The site on this GNAT superfamily N-acetyltransferase from Paenibacillus poses a mixed chemical problem. Hydrophobic side chains on its strands lie among acidic and basic ones, while the neighboring loops expose backbone groups that can form hydrogen bonds. A binder has to cover the nonpolar patches without leaving buried polar groups unpaired.

Target sequence: MNKTERRSLIASLERLAVHTWPALTAHPYADWLVRVSEGTTKRANSVWTSTYGTIPNNPAWLEEVRNSYRRQDLPLIIQISEASPDGLDPMLEGLSFVKEGESTVMIADIEQMMELTSPAKELPLQYTVQDEHDRIWLTDFLEAEDYGAHTYDFYNRVLAGIQSPKGFVSMHRDQRTAALGTSVIQGDWAALLNVVVHPSMRRQGLGRSLLHQLARWSLDQGAVRMYLQVVESNTAAVRLYQSAGFRPLYKYHYRREILA

Starting nanobody (VHH): QVQLVESGGGMVQPGGSLRLSCAASGFTSSNSEMSWVRRAPGKGPEWVSTISGSGGSTSYADSVKGRFTISRDNAKNTLYLQMNSLKPEDTALYYCARILNKGDLLGEPHWGQGTQVTVSS

Co-folded model of the target and the binder:
């Protein structure tokens, strides 16, 4: 893949990713998107800047975006990728914004995923796929991630706000939820979200089996490629995704303003 | 619950070295990015360095690149900052900070009490 093709792909995925985790409120600032969502997740509570554009000419731009978050008693967080304006990340570093949340966007071919995740033997697993989440799916997901009850309302609203076709997969063993995941269909792409294996279910192959089901559902919906975001520190997930045919495409991180 | 305790500060002459430590408890260290932040007299906070939860990725402010090294020992739940070629400008109260790295969740950074570093002749 040459540089121009890679830049075009990154730009396309960044635009798609805005819609797989829709902020509760969002407004444009120049060619950026100011996302404000009550502070639960960084992606829904940060300025999206991945446009291959330039820093806004208005010398007050930083104060203006800061005020959008200050009004909600939220920190100013700016998402940085290689598609962000040149000089933006060094400028924020010089203003003592803390780098956090370093993540990789990975992509895979779905037919290759199906081959690489094909089961060697039948496991006693049951799957359901729902086109909308429900209270049980979300409660099980939050428990498996060990997220606090305070996150429920935001997750309920953001998942409901996804307008593209979506599939919520639950994997069960002995009638207990063992793993969950979400796929969102955007043309030829499927976005993989919310992938978790319950910590108490430490069996080889549960993550691989979940990825197989997510890939199967996505292929049935007409997607041919998948993408995902994974936090750098989650090395087990990175290894799982690589074994399923995912390869890194680009990275992003956040810059958070410290007002100590 | 979460506690961060810095140590290793002190007085040192220009050109000297110090190693700061931050003992962390109340969380799984490999799930958290950790940072060093400093506050010089009369100034606001200045970010110094960040290390990923695994320790595989590090970053530094331009003012300290080449002189400071961040590291971590996840078995001991401890963060370090090796400071070499110290300058009077490095005089500050140094804090370690935990940045939640549990998926995409946004949380308040946790701070220690800080350890004083003083660089003077």
């Amino acid at each position: 893949m040459n540089k121009t093709e890679r830049r075009s792909l990154i730009a396309s995925l960044e635009r798609l990713a805005v819609h797989t985790w829709p902020a509760l409120t969002a407004h444009p600032y120049a060619d950026w998107l100011v996302r404000v969502s009550e502070g639960t997740t960084k992606r829904a509570n940060s300025v999206w800047t991945s446009t291959y554009g330039t820093i806004p000419n208005n010398p007050a731009w930083l104060e203006e975006v800061r005020n959008s978050y200050r009004r909600q008693d939220l920190p100013l967080i700016i998402q940085i990728s290689e598609a962000s304006p040149d000089g933006l990340d060094p400028m924020l570093e010089g203003l003592s914004f803390v780098k956090e949340g370093e993540s990789t966007v990975m992509i895979a071919d779905i037919e290759q995923m199906m081959e690489l995740t094909s089961p060697a033997k039948e496991l006693p697993l049951q799957y359901t796929v729902q086109d909308e989440h429900d209270r049980i799916w979300l409660t099980d997901f939050l428990e498996a991630e060990d997220y606090g009850a305070h996150t429920y309302d935001f997750y309920n609203r953001v998942l409901a706000g996804i307008q593209s076709p979506k599939g919520f997969v639950s994997m069960h063993r002995d009638q207990r939820t063992a793993a969950l995941g979400t796929s969102v269909i955007q043309g030829d792409w499927a976005a993989l979200l919310n992938v978790v294996v319950h910590p108490s279910m430490r069996r080889q192959g549960l993550g691989r089996s979940l990825l197989h089901q997510l890939a199967r559902w996505s292929l049935d919906q007409g997607a041919v490629r998948m993408y995902l975001q994974v936090v750098e520190s989650n090395t087990a997930a990175v290894r799982l995704y690589q074994s399923a045919g995912f390869r890194p495409l680009y990275k992003y991180h956040y810059r958070r303003e410290i007002l100590a | 619950q979460v506690q961060l305790v810095e140590s290793g500060g002190g007085m040192v002459q220009p050109g000297g070295s110090l190693r700061l430590s931050c003992a962390a408890s109340g969380f799984t260290s490999s799930n958290s990015e950790m940072s060093w932040v400093r506050r010089a007299p009369g100034k606001g906070p200045e970010w110094v360095s960040t290390i990923s939860g695994s320790g595989g990725s590090t970053s530094y402010a331009d003012s300290v690149k080449g002189r400071f090294t961040i590291s971590r020992d996840n078995a001991k739940n401890t963060l370090y900052l090796q400071m070499n070629s110290l300058k009077p400008e490095d005089t500050a109260l140094y804090y370690c900070a935990r940045i939640l790295n549990k998926g995409d969740l946004l949380g308040e950074p946790h701070w220690g009490q800080g350890t004083q570093v003083t660089v003077s002749s």

All structures and binding effects described here come from computational prediction, and none is a laboratory measurement. Residues are numbered sequentially along each chain, without an antibody numbering scheme.

At the start, the binder's CDR3 lies along target G39 to R43, CDR1 and CDR2 reach target E100 to E102 and E232, and the framework rests against target S96, V98 and I258. Each trial makes one or more swaps in the template, meaning the best design so far.

## Trial 1: G53Y and L105Q

Binder G53 in CDR2 grazes target S233. L105 in CDR3 rests against target Y147 and hydrogen bonds through its backbone to target K42. With both swaps, predicted binding is reduced, and the starting design remains the template. The variant cannot be placed reliably on the target, so there are no contacts to show which swap is responsible.

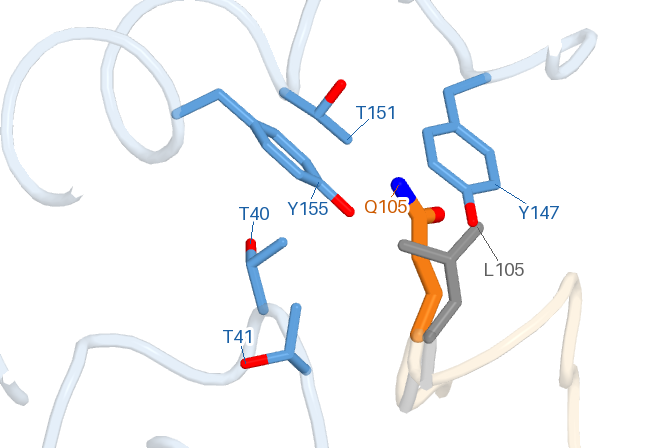
L105Q near target T40, T41, Y147 and Y155, with the old side chain in gray, the new one in orange and target residues in blue. Throughout, dashed lines are the polar contacts of just the one model drawn; only those that persist from model to model count as bonds in the text.

## Trial 2: G53Y, L100G and L105Q

The same pair is joined by L100G, which removes a CDR3 leucine that lightly touches target K42. This variant is a better predicted binder, and all three swaps enter the template.

Q105 keeps the contacts of L105 and adds a hydrogen bond to target Y155. Y53 only brushes target S233, as G100 does target E100 and R256. Binder V37 gains contact with target I258, and binder W47 and T50 with target K99, although a few contacts elsewhere are lost. Since only L100G separates this trial from the first, it makes the difference in this background, perhaps by giving CDR3 room or flexibility to settle.

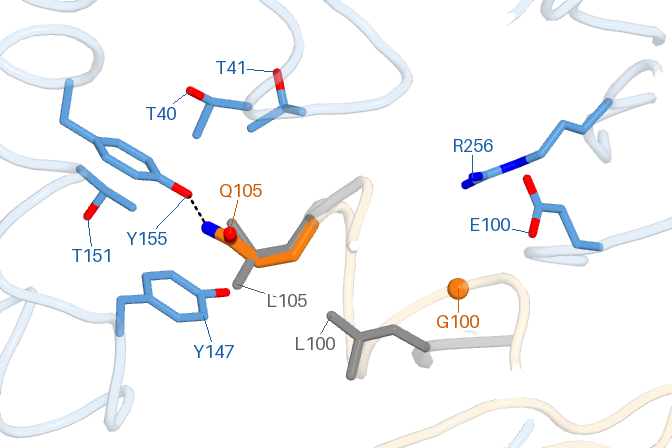
L105Q and L100G with target E100, Y147, Y155 and R256.

## Trial 3: S29F

Binder S29 in CDR1 has no lasting contact with the target. Computed binding goes up with phenylalanine, and the swap is kept. F29 makes no lasting contact either, so the interface does not explain the gain.

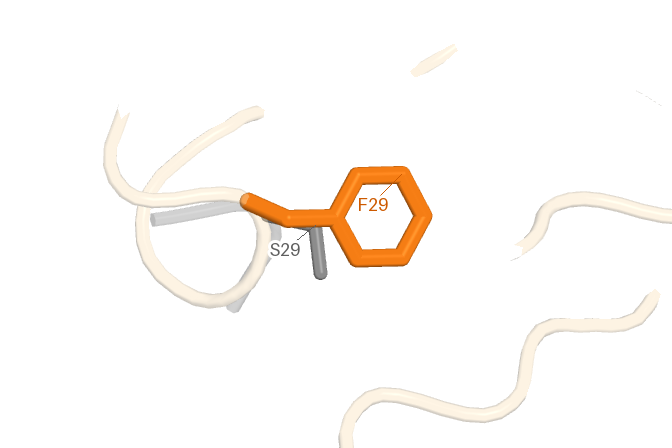
S29F, with no target residue near enough to be drawn.

## Trial 4: L106W

Binder L106 in CDR3 nestles among target G39, K42, P75 and I77, and its backbone pairs with that of target T40. Tryptophan is predicted to destabilize the complex greatly and is not kept. No dependable binding geometry emerges. The indole is probably too large for a space that accommodates leucine.

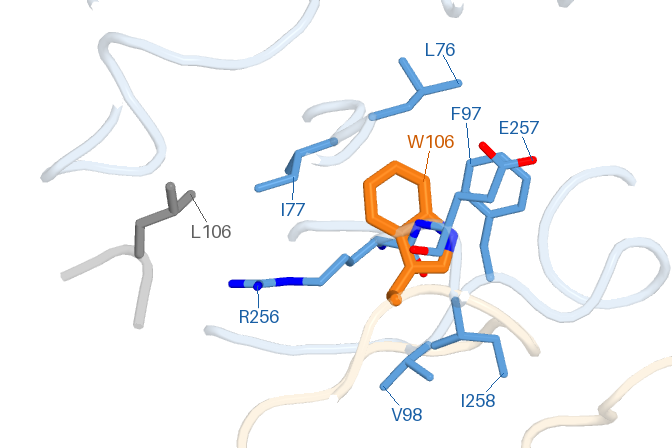
L106W laid onto the template's pose, near target I77, V98, R256 and I258.

## Trial 5: D104N, L106F and P109T

All three swaps are in CDR3. D104 lies against target T41, K42 and R43, hydrogen bonding to the backbone of the latter two. L106 sits by target P75 and I77, and P109 skims target R256.

The variant is a far poorer predicted binder, with no reliable placement, and the template stands. Losing the aspartate's charge or crowding the leucine's site could be responsible, but the effects cannot be separated.

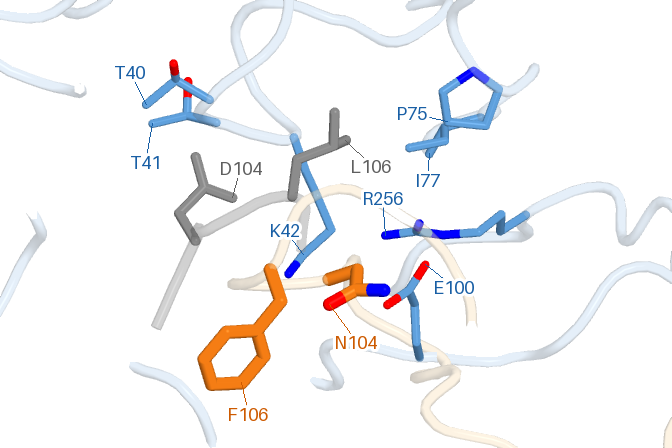
D104N and L106F laid onto the template's pose, near target T41, K42, P75 and I77.

## Trial 6: D104E

This swap keeps the charge of binder D104, which holds target T41 to R43, and lengthens its side chain by a methylene. Computed binding goes down, so aspartate stays.

E104 makes only glancing contacts, around target T40 and Y147. Binder Q105 loses its hold on target K42 and Y147, while binder E33 picks up a salt bridge with K42. The contacts shift widely, suggesting that aspartate's short reach helps keep CDR3 aligned with the target backbone.

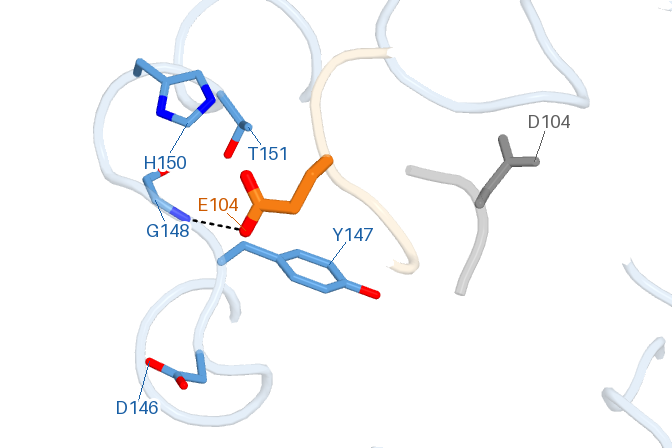
D104E near target D146, Y147 and T151, with the old binder laid onto the new pose.

## Trial 7: S59T, G100I and L106Y

Binder S59 in CDR2 leans on target K99, G100 lightly touches target E100 and R256, and L106 occupies the space beside target P75 and I77. The combination badly underperforms in silico and is dropped. It yields no trustworthy pose. Renewed bulk at position 100 and an aromatic ring at 106 are both plausible causes given the earlier trials, though neither is isolated here.

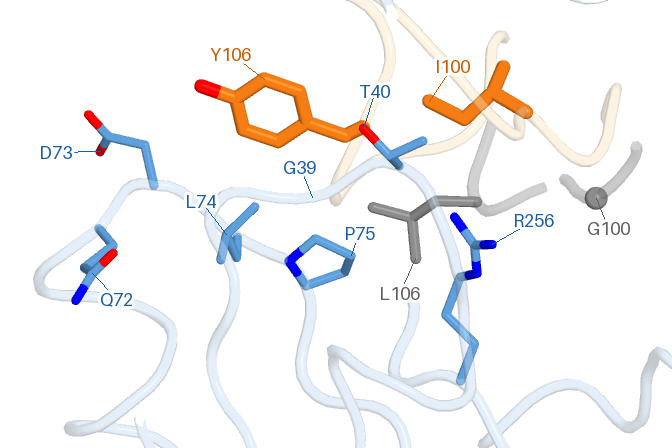
L106Y and G100I laid onto the template's pose, near target G39, T40, P75 and R256.

## Trial 8: S35G and S59G

These swaps remove the side chains of binder S35 in CDR1, which grazes target V98, and S59, which meets target K99. Predicted binding is reduced, and both serines stay.

Neither glycine keeps steady contact. Hydrogen bonds from binder E33 to target G101 and from binder P45 to target S96 also disappear. One or both serines may help seat this face of the nanobody on the target strand.

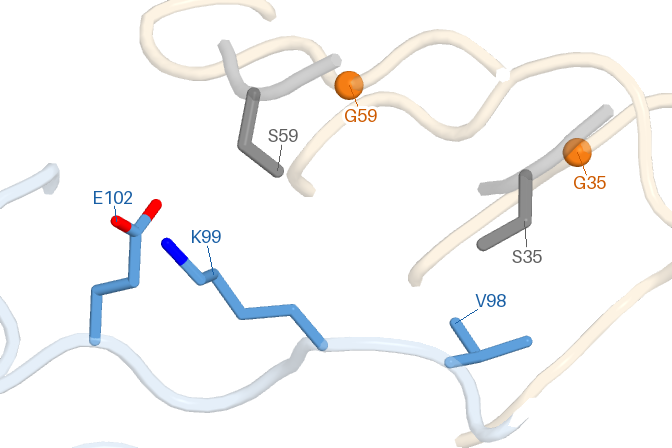
S59G and S35G with target V98, K99 and E102.

## Trial 9: S57V and S59E

In CDR2, S57 hydrogen bonds to target E102 and S59 lies against target K99. Computed binding goes down sharply, leaving the template as it is. The variant has no convincing pose to inspect. Valine cannot replace the hydroxyl's hydrogen bond, and glutamate may be repelled by target E102 despite the nearby lysine, so either swap could contribute.

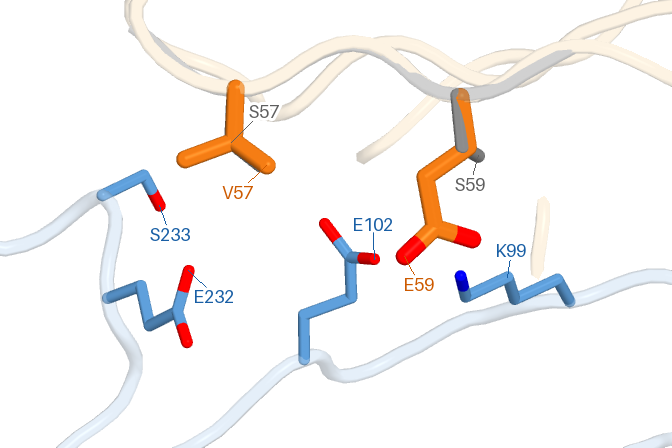
S59E and S57V laid onto the template's pose, near target K99, E102, E232 and S233.

## Trial 10: N101S and G107V

Both CDR3 residues make only marginal contact, N101 with target K42 and G107 with target R256. The pair is predicted to stabilize the complex and is carried forward.

S101 has no steady target contact. The backbone of V107 hydrogen bonds to target R256, as that of G107 does in the starting design, and binder Y53 now rests on target S233. Valine may restrict the loop to a favorable shape, but N101S could share the credit.

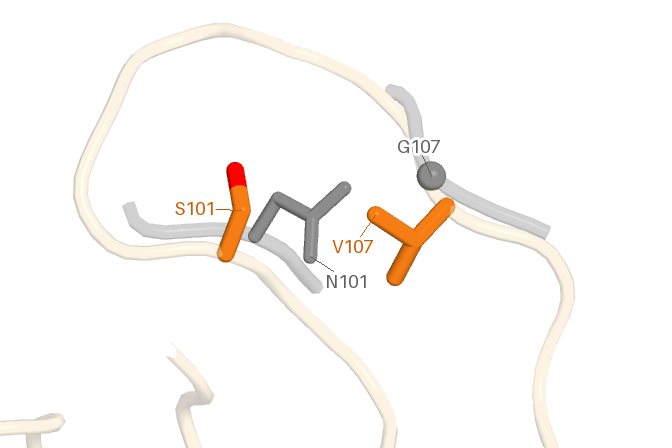
G107V and N101S, with no target residue near enough to be drawn.

## Trial 11: E33H, S54H and Q105F

Binder E33 in CDR1 sits against the like-charged target E100 and hydrogen bonds to the backbone of target G101. S54 in CDR2 bonds to the backbone of target S233, and Q105 engages target K42, Y147 and Y155.

Predicted binding is greatly reduced, and none of the swaps is kept. With no reliable pose, the cause is uncertain. Any relief of charge repulsion seems outweighed by putting rings in place of three hydrogen-bonding residues.

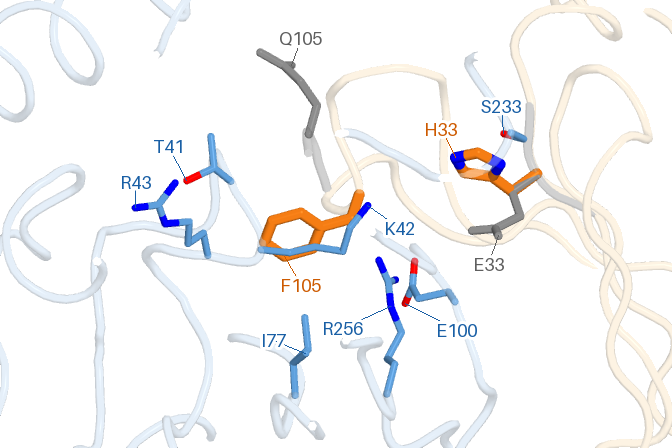
Q105F and E33H laid onto the template's pose, near target K42, R43, E100 and S233.

## Trial 12: I99W and K102I

In CDR3, I99 makes hydrophobic contact with target V98, and K102 just reaches target V231. The result is a much poorer predicted binder and is set aside. Its position on the target is unresolved. Tryptophan may crowd the target strand, although replacing a charged residue with a hydrophobic one could also matter.

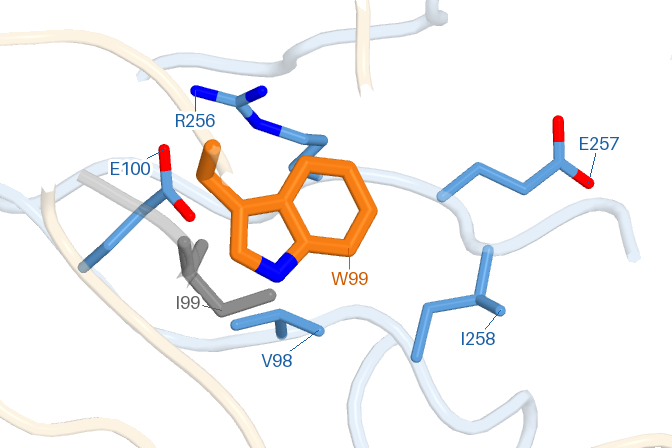
I99W with target V98, E100, R256 and I258.

## Trial 13: I99Y and L106W

Binder I99 touches target V98, while L106 contacts target G39, T41, K42 and I77 and pairs with the backbone of target T40. The variant underperforms in silico by a wide margin, so both aliphatic residues stay.

Y99 keeps target V98 and adds contact with target R256. W106 lies against target G39, P75 and R256, but loses the backbone bond to T40 and the packing with T41 and K42. In line with trial 4, the large ring probably pushes CDR3 off this target loop, and the new contacts do not compensate.

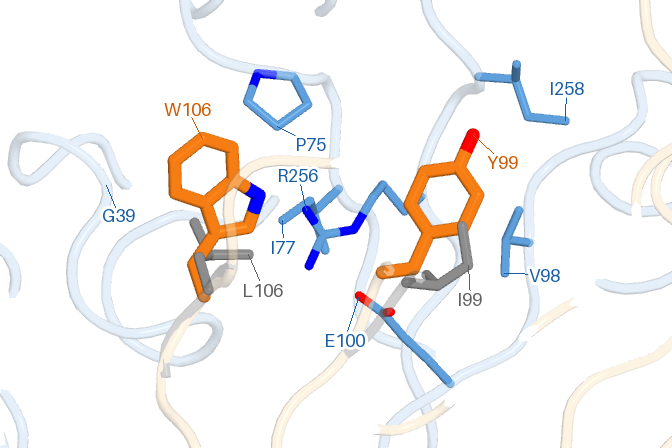
L106W and I99Y with target G39, P75, V98 and R256.

## Trial 14: S52Q

Binder S52 in CDR2 only brushes target S233. Predicted binding is improved with glutamine, which joins the template.

Q52 hydrogen bonds to the backbones of target E102 and S233 and to the S233 side chain, and also packs against that serine. Binder S54 gains contacts with it too. The longer side chain appears to span a gap that serine cannot, letting an amide that both donates and accepts hydrogen bonds bridge two target loops.

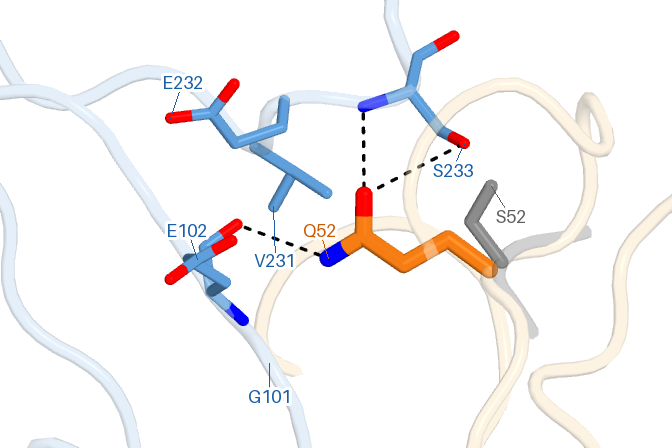
S52Q with target G101, E102, E232 and S233.

## Trial 15: S59R

Binder S59, which rests against target K99, becomes a long, positively charged residue. The swap is predicted to destabilize the complex strongly, and serine is retained.

R59 forms a salt bridge with target E102 but sits close to the positive charges of target K99 and R255. Binder W47 and T50 lose their contacts with K99. Repulsion and crowding likely cost more than the salt bridge returns.

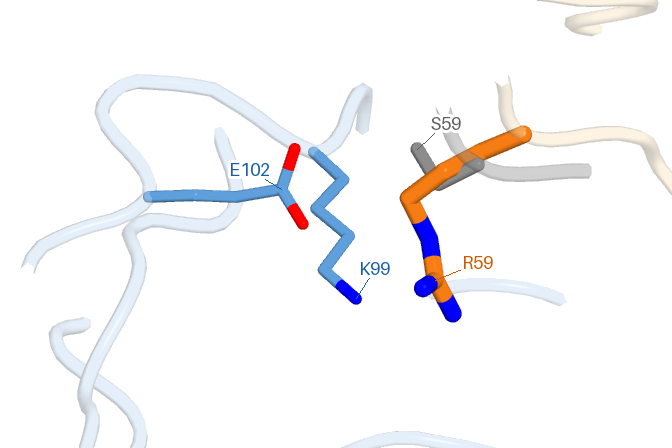
S59R with target K99 and E102.

## Trial 16: V107P

Binder V107 hydrogen bonds through its backbone to target R256. Computed binding goes down with proline, so valine stays.

P107 merely grazes R256. Binder I99 loses target V98, and binder D104 loses contacts with target R43 and Y254 while gaining a salt bridge with target K42. If restricting this loop helps, proline's ring probably imposes a less suitable shape.

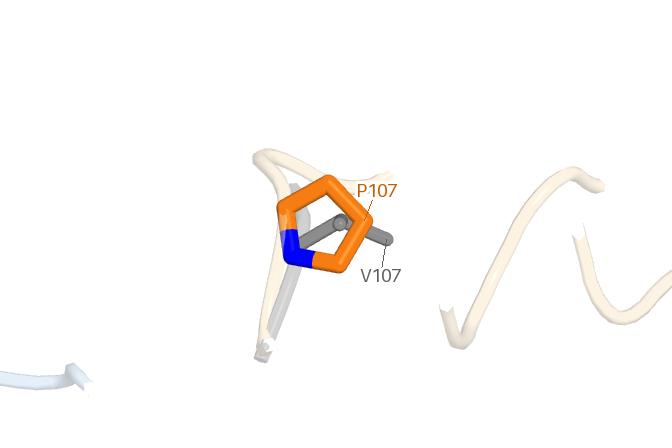
V107P, with no target residue near enough to be drawn.

## Trial 17: Q105V

Binder Q105 lies against target Y147, hydrogen bonds to target Y155 and holds target K42 through its backbone. Valine gives a far poorer predicted binder and is not adopted.

V105 only skims target G39, T40 and H150. Binder D104 trades its backbone pairing with target K42 for T41, and CDR2 loses contacts with target S233. A short, branched side chain probably cannot reach the tyrosines, allowing CDR3 to slip. The longer leucine and glutamine both reach target Y147.

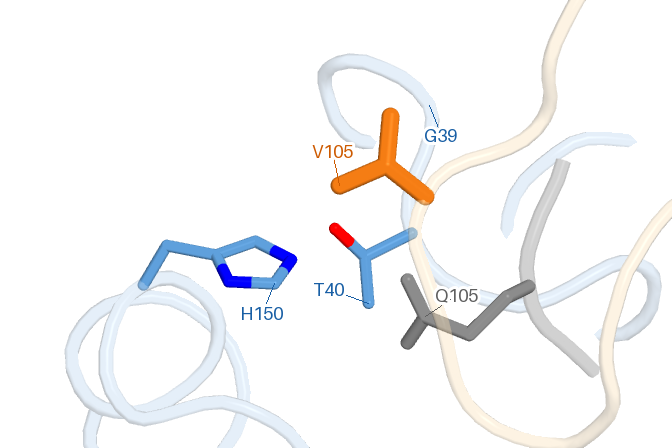
Q105V near target G39, T40 and H150, with the old binder laid onto the new pose.

## The resulting design

The best design is the template from trial 14, a far better predicted binder than the start, with a confidently modelled interface. It carries S29F, S52Q, G53Y, L100G, N101S, L105Q and G107V.

Final sequence: QVQLVESGGGMVQPGGSLRLSCAASGFTFSNSEMSWVRRAPGKGPEWVSTIQYSGGSTSYADSVKGRFTISRDNAKNTLYLQMNSLKPEDTALYYCARIGSKGDQLVEPHWGQGTQVTVSS

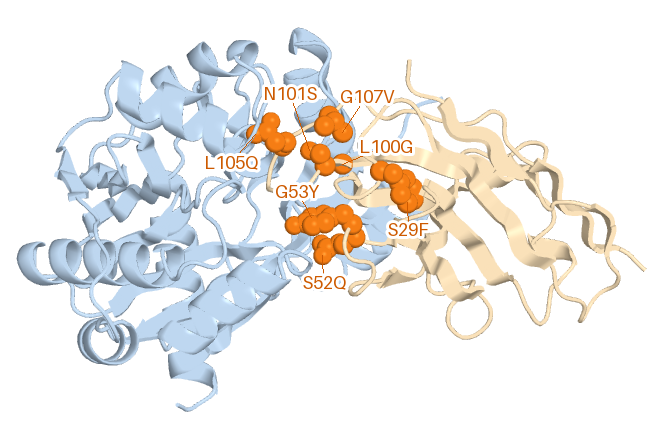
The whole final complex, with the target in pale blue, the binder in pale orange and side chains that differ from the start as orange spheres.

## What this target wants

The predictions favor a CDR3 that follows the backbone of target T40 to R43 closely. On the binder, that means a short aspartate at 104, a glutamine at 105 long enough to reach target Y147 and Y155, and a leucine at 106. Glycine at 100 supports this arrangement, and valine at 107 is compatible with a backbone bond to target R256.

In CDR2, the predictions favor a long, neutral amide at 52 to link target E102 and S233, and a small serine at 59 beside target K99. Binder V37, P45, W47, I99 and W111 supply nonpolar cover around target V98 and I258, though the framework positions are untested. Phenylalanine at binder position 29 is favored for reasons the contacts do not reveal.

The clearest changes to avoid in the binder are tryptophan at 106, glutamate at 104, valine at 105, proline at 107 and arginine at 59. Other aromatic swaps at 99 and 106 fare poorly too, but appear only in combinations. Across this site, the predictions favor side chains sized to preserve backbone hydrogen bonds over those that add bulk or a new salt bridge.